# Reading the Cysteine Loop of uL24: A Nanobody Redesign, Change by Change

A cysteine is an unusual thing to find at the edge of a binding site. Here it sits in a target loop, next to a lysine and a proline, beside a strand surface that mixes greasy and charged side chains. The target is the large ribosomal subunit protein uL24 from a bacterial candidate phylum, and the binder is a nanobody. Both structures and binding outcomes here are computed from models of the complex, not measured at the bench.

Target: MRKIKKGDIVEVLTGKDKGRQGKVLKVFPEASHIIVEGVNFQKKHYRARRAGEQSQIITREGPIHISNVKLVCPKCGQPTKVGFRIVGERKLRYCKKCQELLDE

Starting nanobody: QVQLQESGGGLVQAGGSLRLSCAASRSISNMLLLNWYRQPPGMQRELVATITSYGYLRYADSVKGRFTISRDRARNTVYLQMNSLKPEDTGVYYCNAFDKNRRDGDVEMYWGQGTQVTVSS

Numbering runs sequentially along each chain, so nanobody positions may differ from standard antibody schemes. The target's cysteine is Cys76, flanked by Lys75 and Pro74. Nearby strands offer Ile9, Glu11, Gln21 and Lys23. In the starting model, the binder's CDR1 and CDR3 cover Ile9 and Gln21, while CDR2 reaches over the cysteine loop. Each candidate below is built from the working design, the best one so far.

## The cysteine loop and the tip of CDR3

The first candidate has serine in place of Tyr56 and glutamate in place of Asp106. Tyr56, in the binder's CDR2, packs against the target's Lys75 and Cys76; Asp106, in CDR3, has no steady target contact. The interaction made by this candidate is predicted to gain strength over the starting design, and it becomes the working design. Ser56 now hydrogen-bonds to the backbone of Lys75 and still packs on Cys76, while Glu106 only grazes the target's Lys23. A smaller side chain may let CDR2 sit closer to the loop, since neighboring Thr52 now also reaches Pro74. The two changes arrive together, so neither can claim the gain.

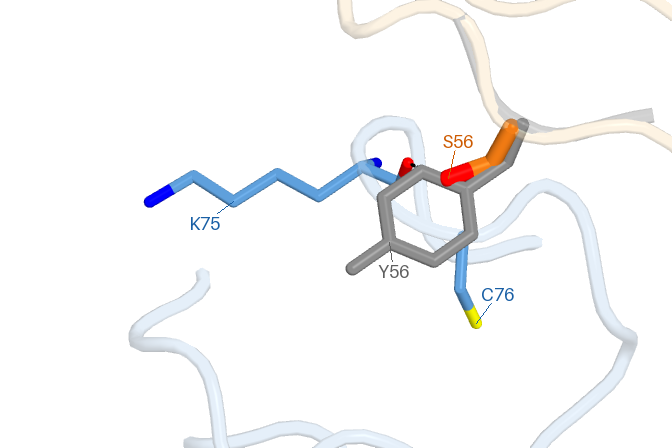
Serine in place of Tyr56 (new side chain orange, old one gray), with the target's Lys75 and Cys76 in blue. The close-ups each come from a single predicted structure, whose polar contacts are dashed; the discussion ignores those that don't recur across predictions.

## Greasy contacts and a charged partner

Next come tyrosine in place of Leu33 and histidine in place of Arg58. The binder's Leu33 packs on the target's Ile9 and Val72, while Arg58 forms a salt bridge with Glu11 and packs on Gln78 and Pro79. The affinity conferred by this pair is predicted to trail far behind that of the working design, which stays. The model settles on no reliable pose, so there are no new contacts to read. Histidine carries less positive charge than arginine, which may weaken the pairing with Glu11, but the pair leaves the blame unassigned.

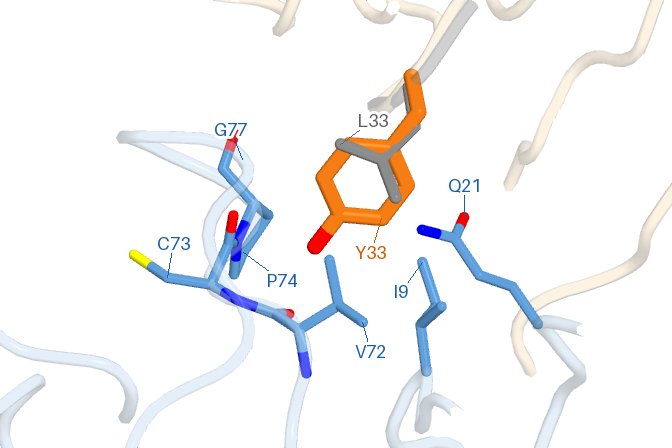
Tyrosine in place of Leu33, laid onto the earlier pose, with the target's Ile9, Gln21, Val72, Cys73, Pro74 and Gly77.

Another candidate carries glutamate in place of Tyr54 and lysine in place of Arg58. Tyr54 packs on the target's Lys75, and Arg58 holds Glu11 as before. Together, these changes within the binding region are predicted to disfavor binding strongly, and the working design stands. The binder shifts to a different pose, where Glu54 forms a salt bridge with the target's Lys16 and Lys58 has no steady partner. Lysine keeps the positive charge, so charge alone does not explain the loss.

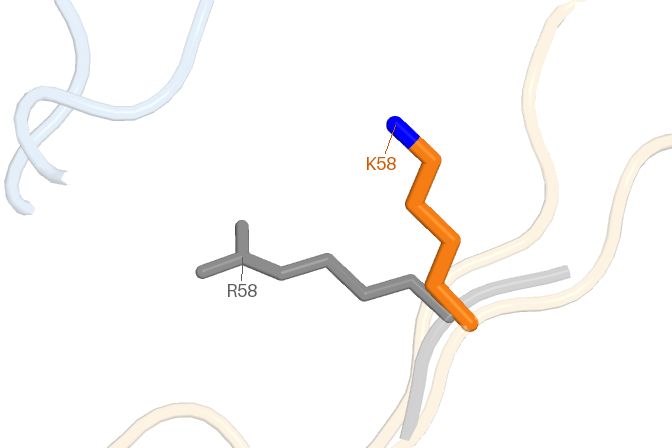
Lysine in place of Arg58, with the old binder laid onto the new pose; no target residue is close enough to be drawn.

The next candidate puts leucine in place of Thr52 and tyrosine in place of Phe98. The binder's Thr52 packs along Pro74, Lys75 and Cys76 and hydrogen-bonds to the backbone of Lys75; Phe98, in CDR3, packs on Ile9, Gln21 and Gly22. When binding to the target is assessed, this candidate is predicted to bind much less strongly than the working design, which is kept. Its pose is too uncertain to interpret. Leucine's side chain cannot hydrogen-bond, so the link to Lys75 is probably lost, though the pair does not show how much that matters.

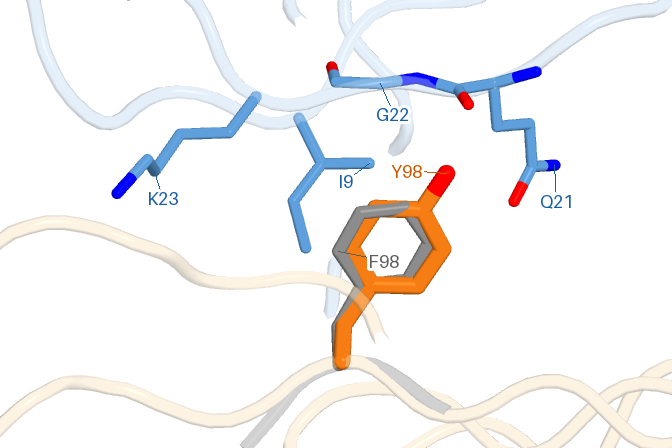
Tyrosine in place of Phe98, laid onto the earlier pose, with the target's Ile9, Gln21, Gly22 and Lys23.

## The polar spot at Gln21

Asn35, in the binder's CDR1, hydrogen-bonds to the target's Gln21. Here phenylalanine takes its place. The interaction made by this candidate is predicted to lose a great deal of strength against the working design, which remains in place. No trustworthy pose emerges. Phenylalanine is larger and cannot hydrogen-bond through its side chain, so Gln21 likely loses its polar partner.

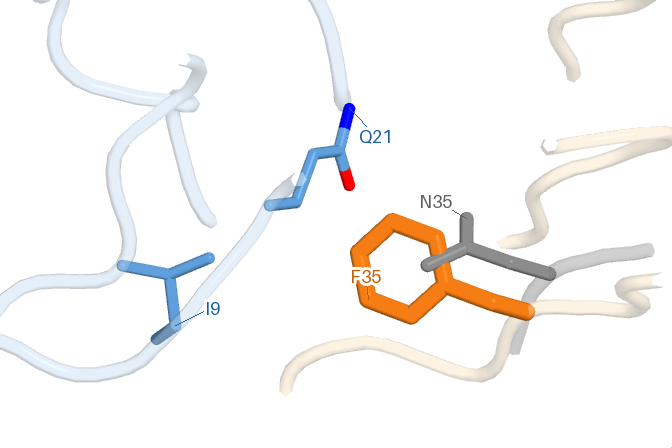
Phenylalanine in place of Asn35, with the target's Ile9 and Gln21.

The same position appears again, now with tryptophan in place of Asn35 and arginine in place of Leu33. The old residues are the hydrogen-bonding partner of Gln21 and the greasy cover over Ile9 and Val72. The affinity conferred by this pair is predicted to fall far short of the working design's, so nothing is carried forward. Again the modelled pose is unreliable. Arginine brings charge to a greasy patch and tryptophan brings bulk to a polar spot; either could hurt, and the pair cannot separate them.

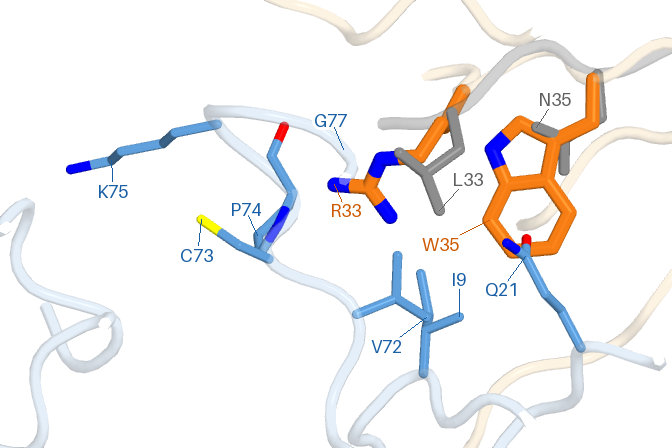
Arginine in place of Leu33 and tryptophan in place of Asn35, laid onto the earlier pose, with the target's Ile9, Gln21, Val72, Cys73, Pro74, Lys75 and Gly77.

## Around the rim of CDR2

Glycine now replaces Ser53, a CDR2 residue that only brushes the target's Pro74. This change within the binding region is predicted to have a neutral influence on binding, and the working design stays as it was. Gly53 brushes Pro74 in the same light way. The serine side chain probably contributes little here.

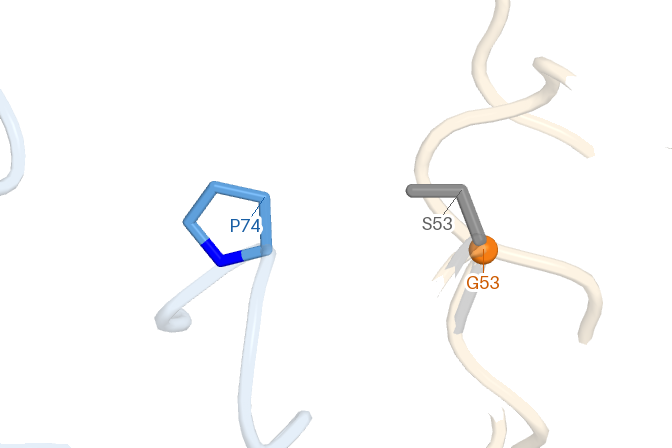
Glycine in place of Ser53, with the target's Pro74.

At the neighboring cysteine loop, glutamate replaces Ser56, which hydrogen-bonds to the backbone of Lys75 and packs on Cys76. When its binding to the target is assessed, this candidate is predicted to bind far less strongly than the working design, which holds its place. The pose changes, and Glu56 ends up without a steady target contact. That is surprising beside a lysine, where a negative charge might seem welcome, and the contacts do not explain it.

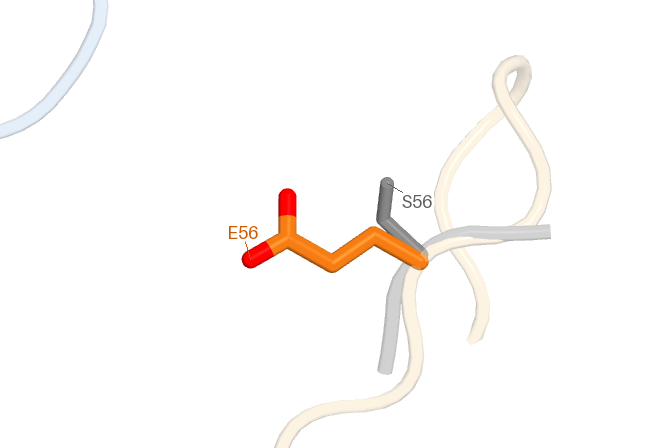
Glutamate in place of Ser56, with the old binder laid onto the new pose; no target residue is close enough to be drawn.

Arginine is then tried in place of the same Ser56, with the same contacts at stake. The interaction made by this candidate is predicted to keep about the strength of the working design, so the serine stays. Arg56 still packs on Cys76 but gives up the hydrogen bond to Lys75. Packing by the longer side chain may make up for that loss.

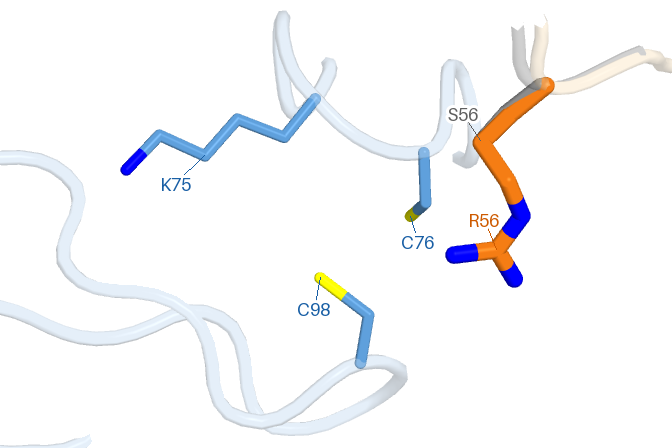
Arginine in place of Ser56, with the target's Lys75, Cys76 and Cys98.

## CDR3, at and beside its aromatic anchor

Phenylalanine replaces Asp99, a CDR3 residue with no steady target contact, right beside Phe98. The affinity conferred by this change is predicted to exceed that of the working design, and the candidate takes over that role. Phe99 makes no steady contact either. Elsewhere, the binder's Tyr37 gains a hydrogen bond to the backbone of the target's Gly19, while Leu32 loses its packing on Pro74 and Leu33 its packing on Val72. These mixed shifts do not clearly explain the gain.

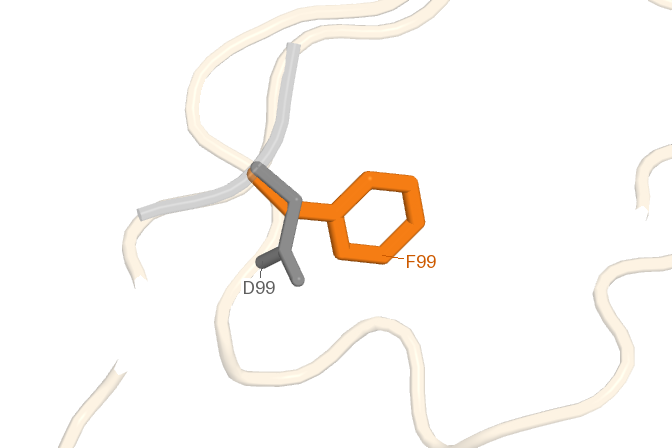
Phenylalanine in place of Asp99; no target residue is close enough to be drawn.

On this new background, methionine replaces Ser56 and isoleucine replaces Phe98. Ser56 still bonds to the Lys75 backbone and touches Cys76; Phe98 still covers Ile9, Gln21 and Gly22. Together these changes within the binding region are predicted to disfavor binding strongly, and the working design is retained. The model gives no dependable pose. Isoleucine lacks the flat aromatic ring, which may leave this surface poorly covered, but methionine could share the blame.

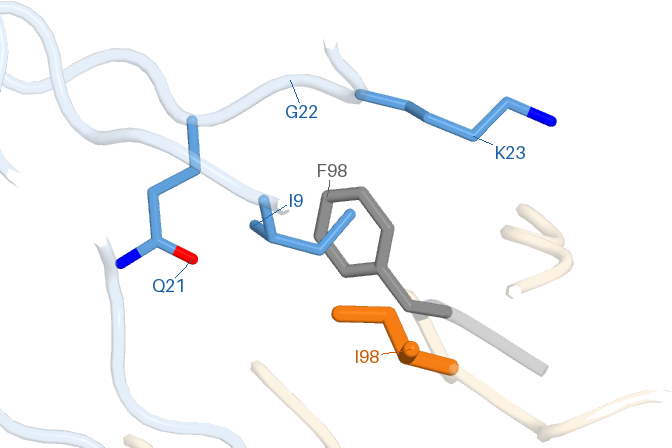
Isoleucine in place of Phe98, with the target's Ile9, Gln21, Gly22 and Lys23.

## CDR1 over Ile9, and back to Phe98 and Asn35

Arginine replaces Leu32, which now makes only light contact with the target's Ile9 and Pro74. When binding to the target is assessed, this candidate is predicted to bind far less strongly than the working design, which stays. No clear pose results. A positive charge has little to gain from two greasy neighbors, which may be the problem.

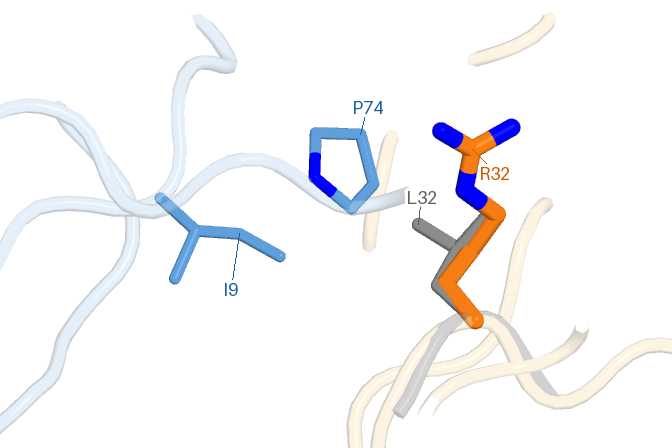
Arginine in place of Leu32, laid onto the earlier pose, with the target's Ile9 and Pro74.

Tyrosine in place of Leu33 returns, this time alone. Leu33 now packs on Ile9. The interaction made by this candidate is predicted to lose much of its strength against the working design, which is unchanged. The pose is again unresolved. Tyrosine is bulkier and more polar than leucine, so it may fit poorly here. On this background, the change is enough to cause a large drop without any help from position 58.

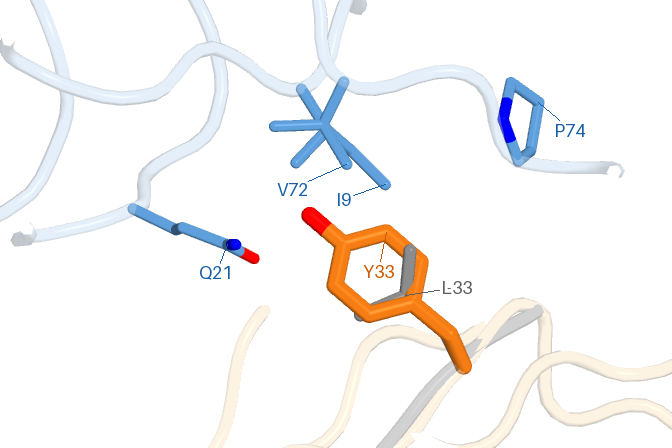
Tyrosine in place of Leu33, laid onto the earlier pose, with the target's Ile9, Gln21, Val72 and Pro74.

Tyrosine in place of Phe98 also gets a solo test, against the same packing on Ile9, Gln21 and Gly22. The affinity conferred by this change is predicted to trail that of the working design, plainly but not drastically, so Phe98 stays. Tyr98 still packs on Ile9 and Gly22 and adds hydrogen bonds to the backbone of Gln21 and Gly22. Those bonds evidently do not pay for the change in the model; the cost of placing a polar group in a greasy contact is one possible reason.

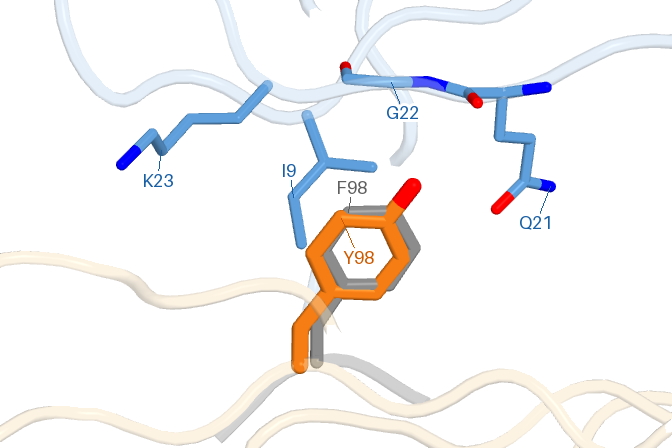
Tyrosine in place of Phe98, with the target's Ile9, Gln21, Gly22 and Lys23.

Aspartate replaces Asn35, the partner of the target's Gln21. This change within the binding region is predicted to disfavor binding strongly, and the asparagine is kept. The pose cannot be trusted. Aspartate is nearly the same size and can still hydrogen-bond, so its negative charge is the likeliest culprit.

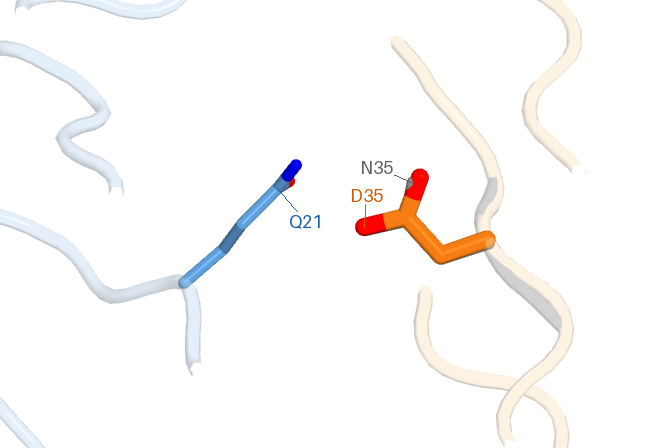
Aspartate in place of Asn35, laid onto the earlier pose, with the target's Gln21.

## CDR2 and CDR3 in combination

Aspartate replaces Ser29, a CDR1 residue with no steady target contact, and lysine replaces Ser56 at the cysteine loop. When binding to the target is assessed, this candidate is predicted to bind about as strongly as the working design, which stays. Asp29 remains out of contact, and Lys56 packs on Cys76 without the hydrogen bond to Lys75. As with arginine, a long side chain seems able to stand in for serine.

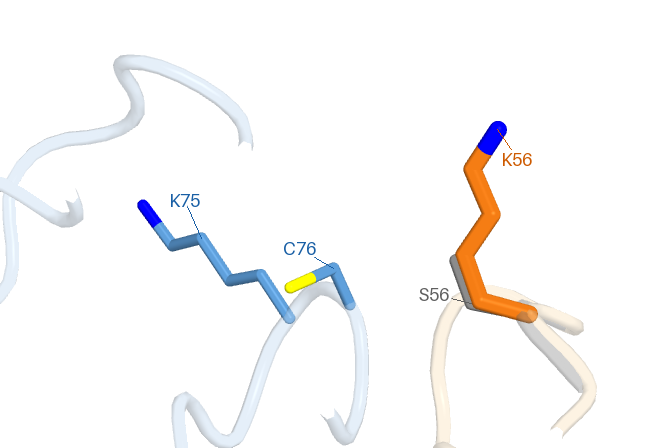
Lysine in place of Ser56, with the target's Lys75 and Cys76.

Isoleucine in place of Tyr54 and tryptophan in place of Ser56 both land on this loop, where Tyr54 packs on Lys75 and Ser56 touches Lys75 and Cys76. The interaction made by this candidate is predicted to lose much of its strength against the working design, which remains. Yet Ile54 still packs on Lys75, and Trp56 packs on both Lys75 and Cys76. The losses lie elsewhere: Tyr37 drops its bond to Gly19, and Arg58 its packing on Gln78. Extra bulk at the loop may disturb the rest of the interface.

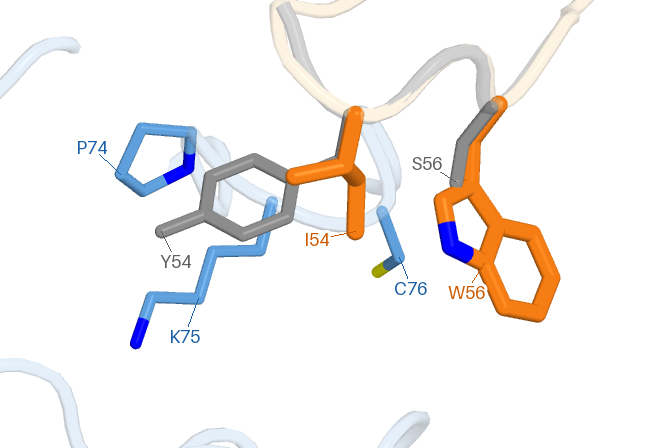
Isoleucine in place of Tyr54 and tryptophan in place of Ser56, with the target's Pro74, Lys75 and Cys76.

Asparagine now replaces Ser53, at the edge of Pro74, and leucine replaces Phe98, over Ile9, Gln21 and Gly22. The affinity conferred by this pair is predicted to trail far behind that of the working design, which is kept. No firm pose appears. Leucine is greasy but has no ring, so lost aromatic cover is a plausible cause, though not an isolated one.

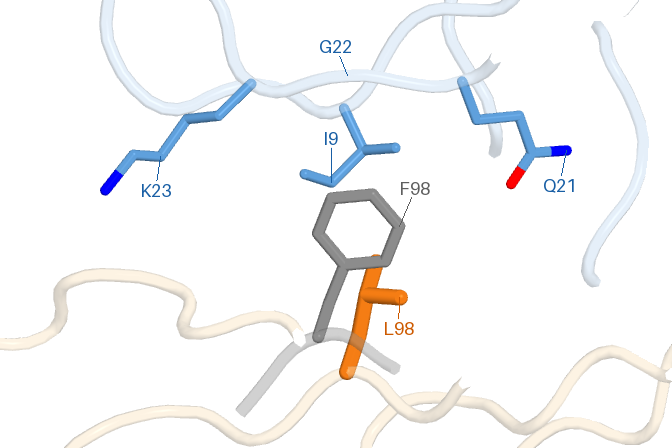
Leucine in place of Phe98, with the target's Ile9, Gln21, Gly22 and Lys23.

Methionine replaces Thr52, which packs on Pro74 and Lys75 and bonds to the Lys75 backbone, and tyrosine again replaces Phe98. Together these changes within the binding region are predicted to disfavor binding strongly, so neither is adopted. The pose is unresolved. Tyrosine alone costs less than this, which hints that methionine, unable to replace threonine's hydrogen bond, adds to the damage.

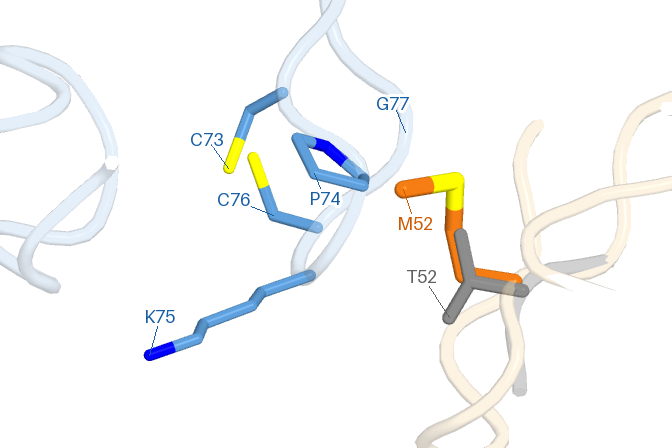
Methionine in place of Thr52, laid onto the earlier pose, with the target's Cys73, Pro74, Lys75, Cys76 and Gly77.

## The design that stands

The best design overall combines serine at position 56, glutamate at 106 and phenylalanine at 99. Its binding is predicted to be far stronger than that of the starting nanobody.

Final nanobody: QVQLQESGGGLVQAGGSLRLSCAASRSISNMLLLNWYRQPPGMQRELVATITSYGSLRYADSVKGRFTISRDRARNTVYLQMNSLKPEDTGVYYCNAFFKNRRDGEVEMYWGQGTQVTVSS

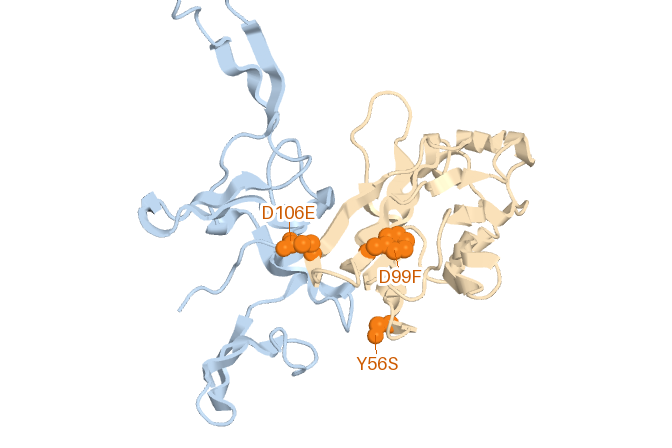
The whole final complex, with the target in pale blue, the binder in pale orange, and the side chains that differ from the start as orange spheres.

## What this target wants from a binder

The predictions favor a snug, greasy center with precise polar contacts around it. Over the target's Ile9, they favor leucine at binder position 33 and phenylalanine at 98. Tyrosine is costly at either position, and isoleucine and leucine at 98 fare badly, though only in pairs. Leucine at 32 is also better left alone than swapped for arginine.

At Gln21, asparagine at position 35 looks hard to replace: neither an aromatic ring nor a negative charge works in its place. Opposite Glu11, arginine at 58 is the sensible choice, though its replacements were only tested alongside other changes. The same caution applies to threonine at 52, whose small side chain both packs and hydrogen-bonds at the cysteine loop.

Position 56, facing Lys75 and Cys76, is more tolerant. Serine, arginine and lysine are predicted to do about equally well, while glutamate does badly; methionine and tryptophan appear only in losing pairs. Position 53 accepts glycine. Position 99 shows that a residue without steady target contact can still matter, even when the model does not reveal why.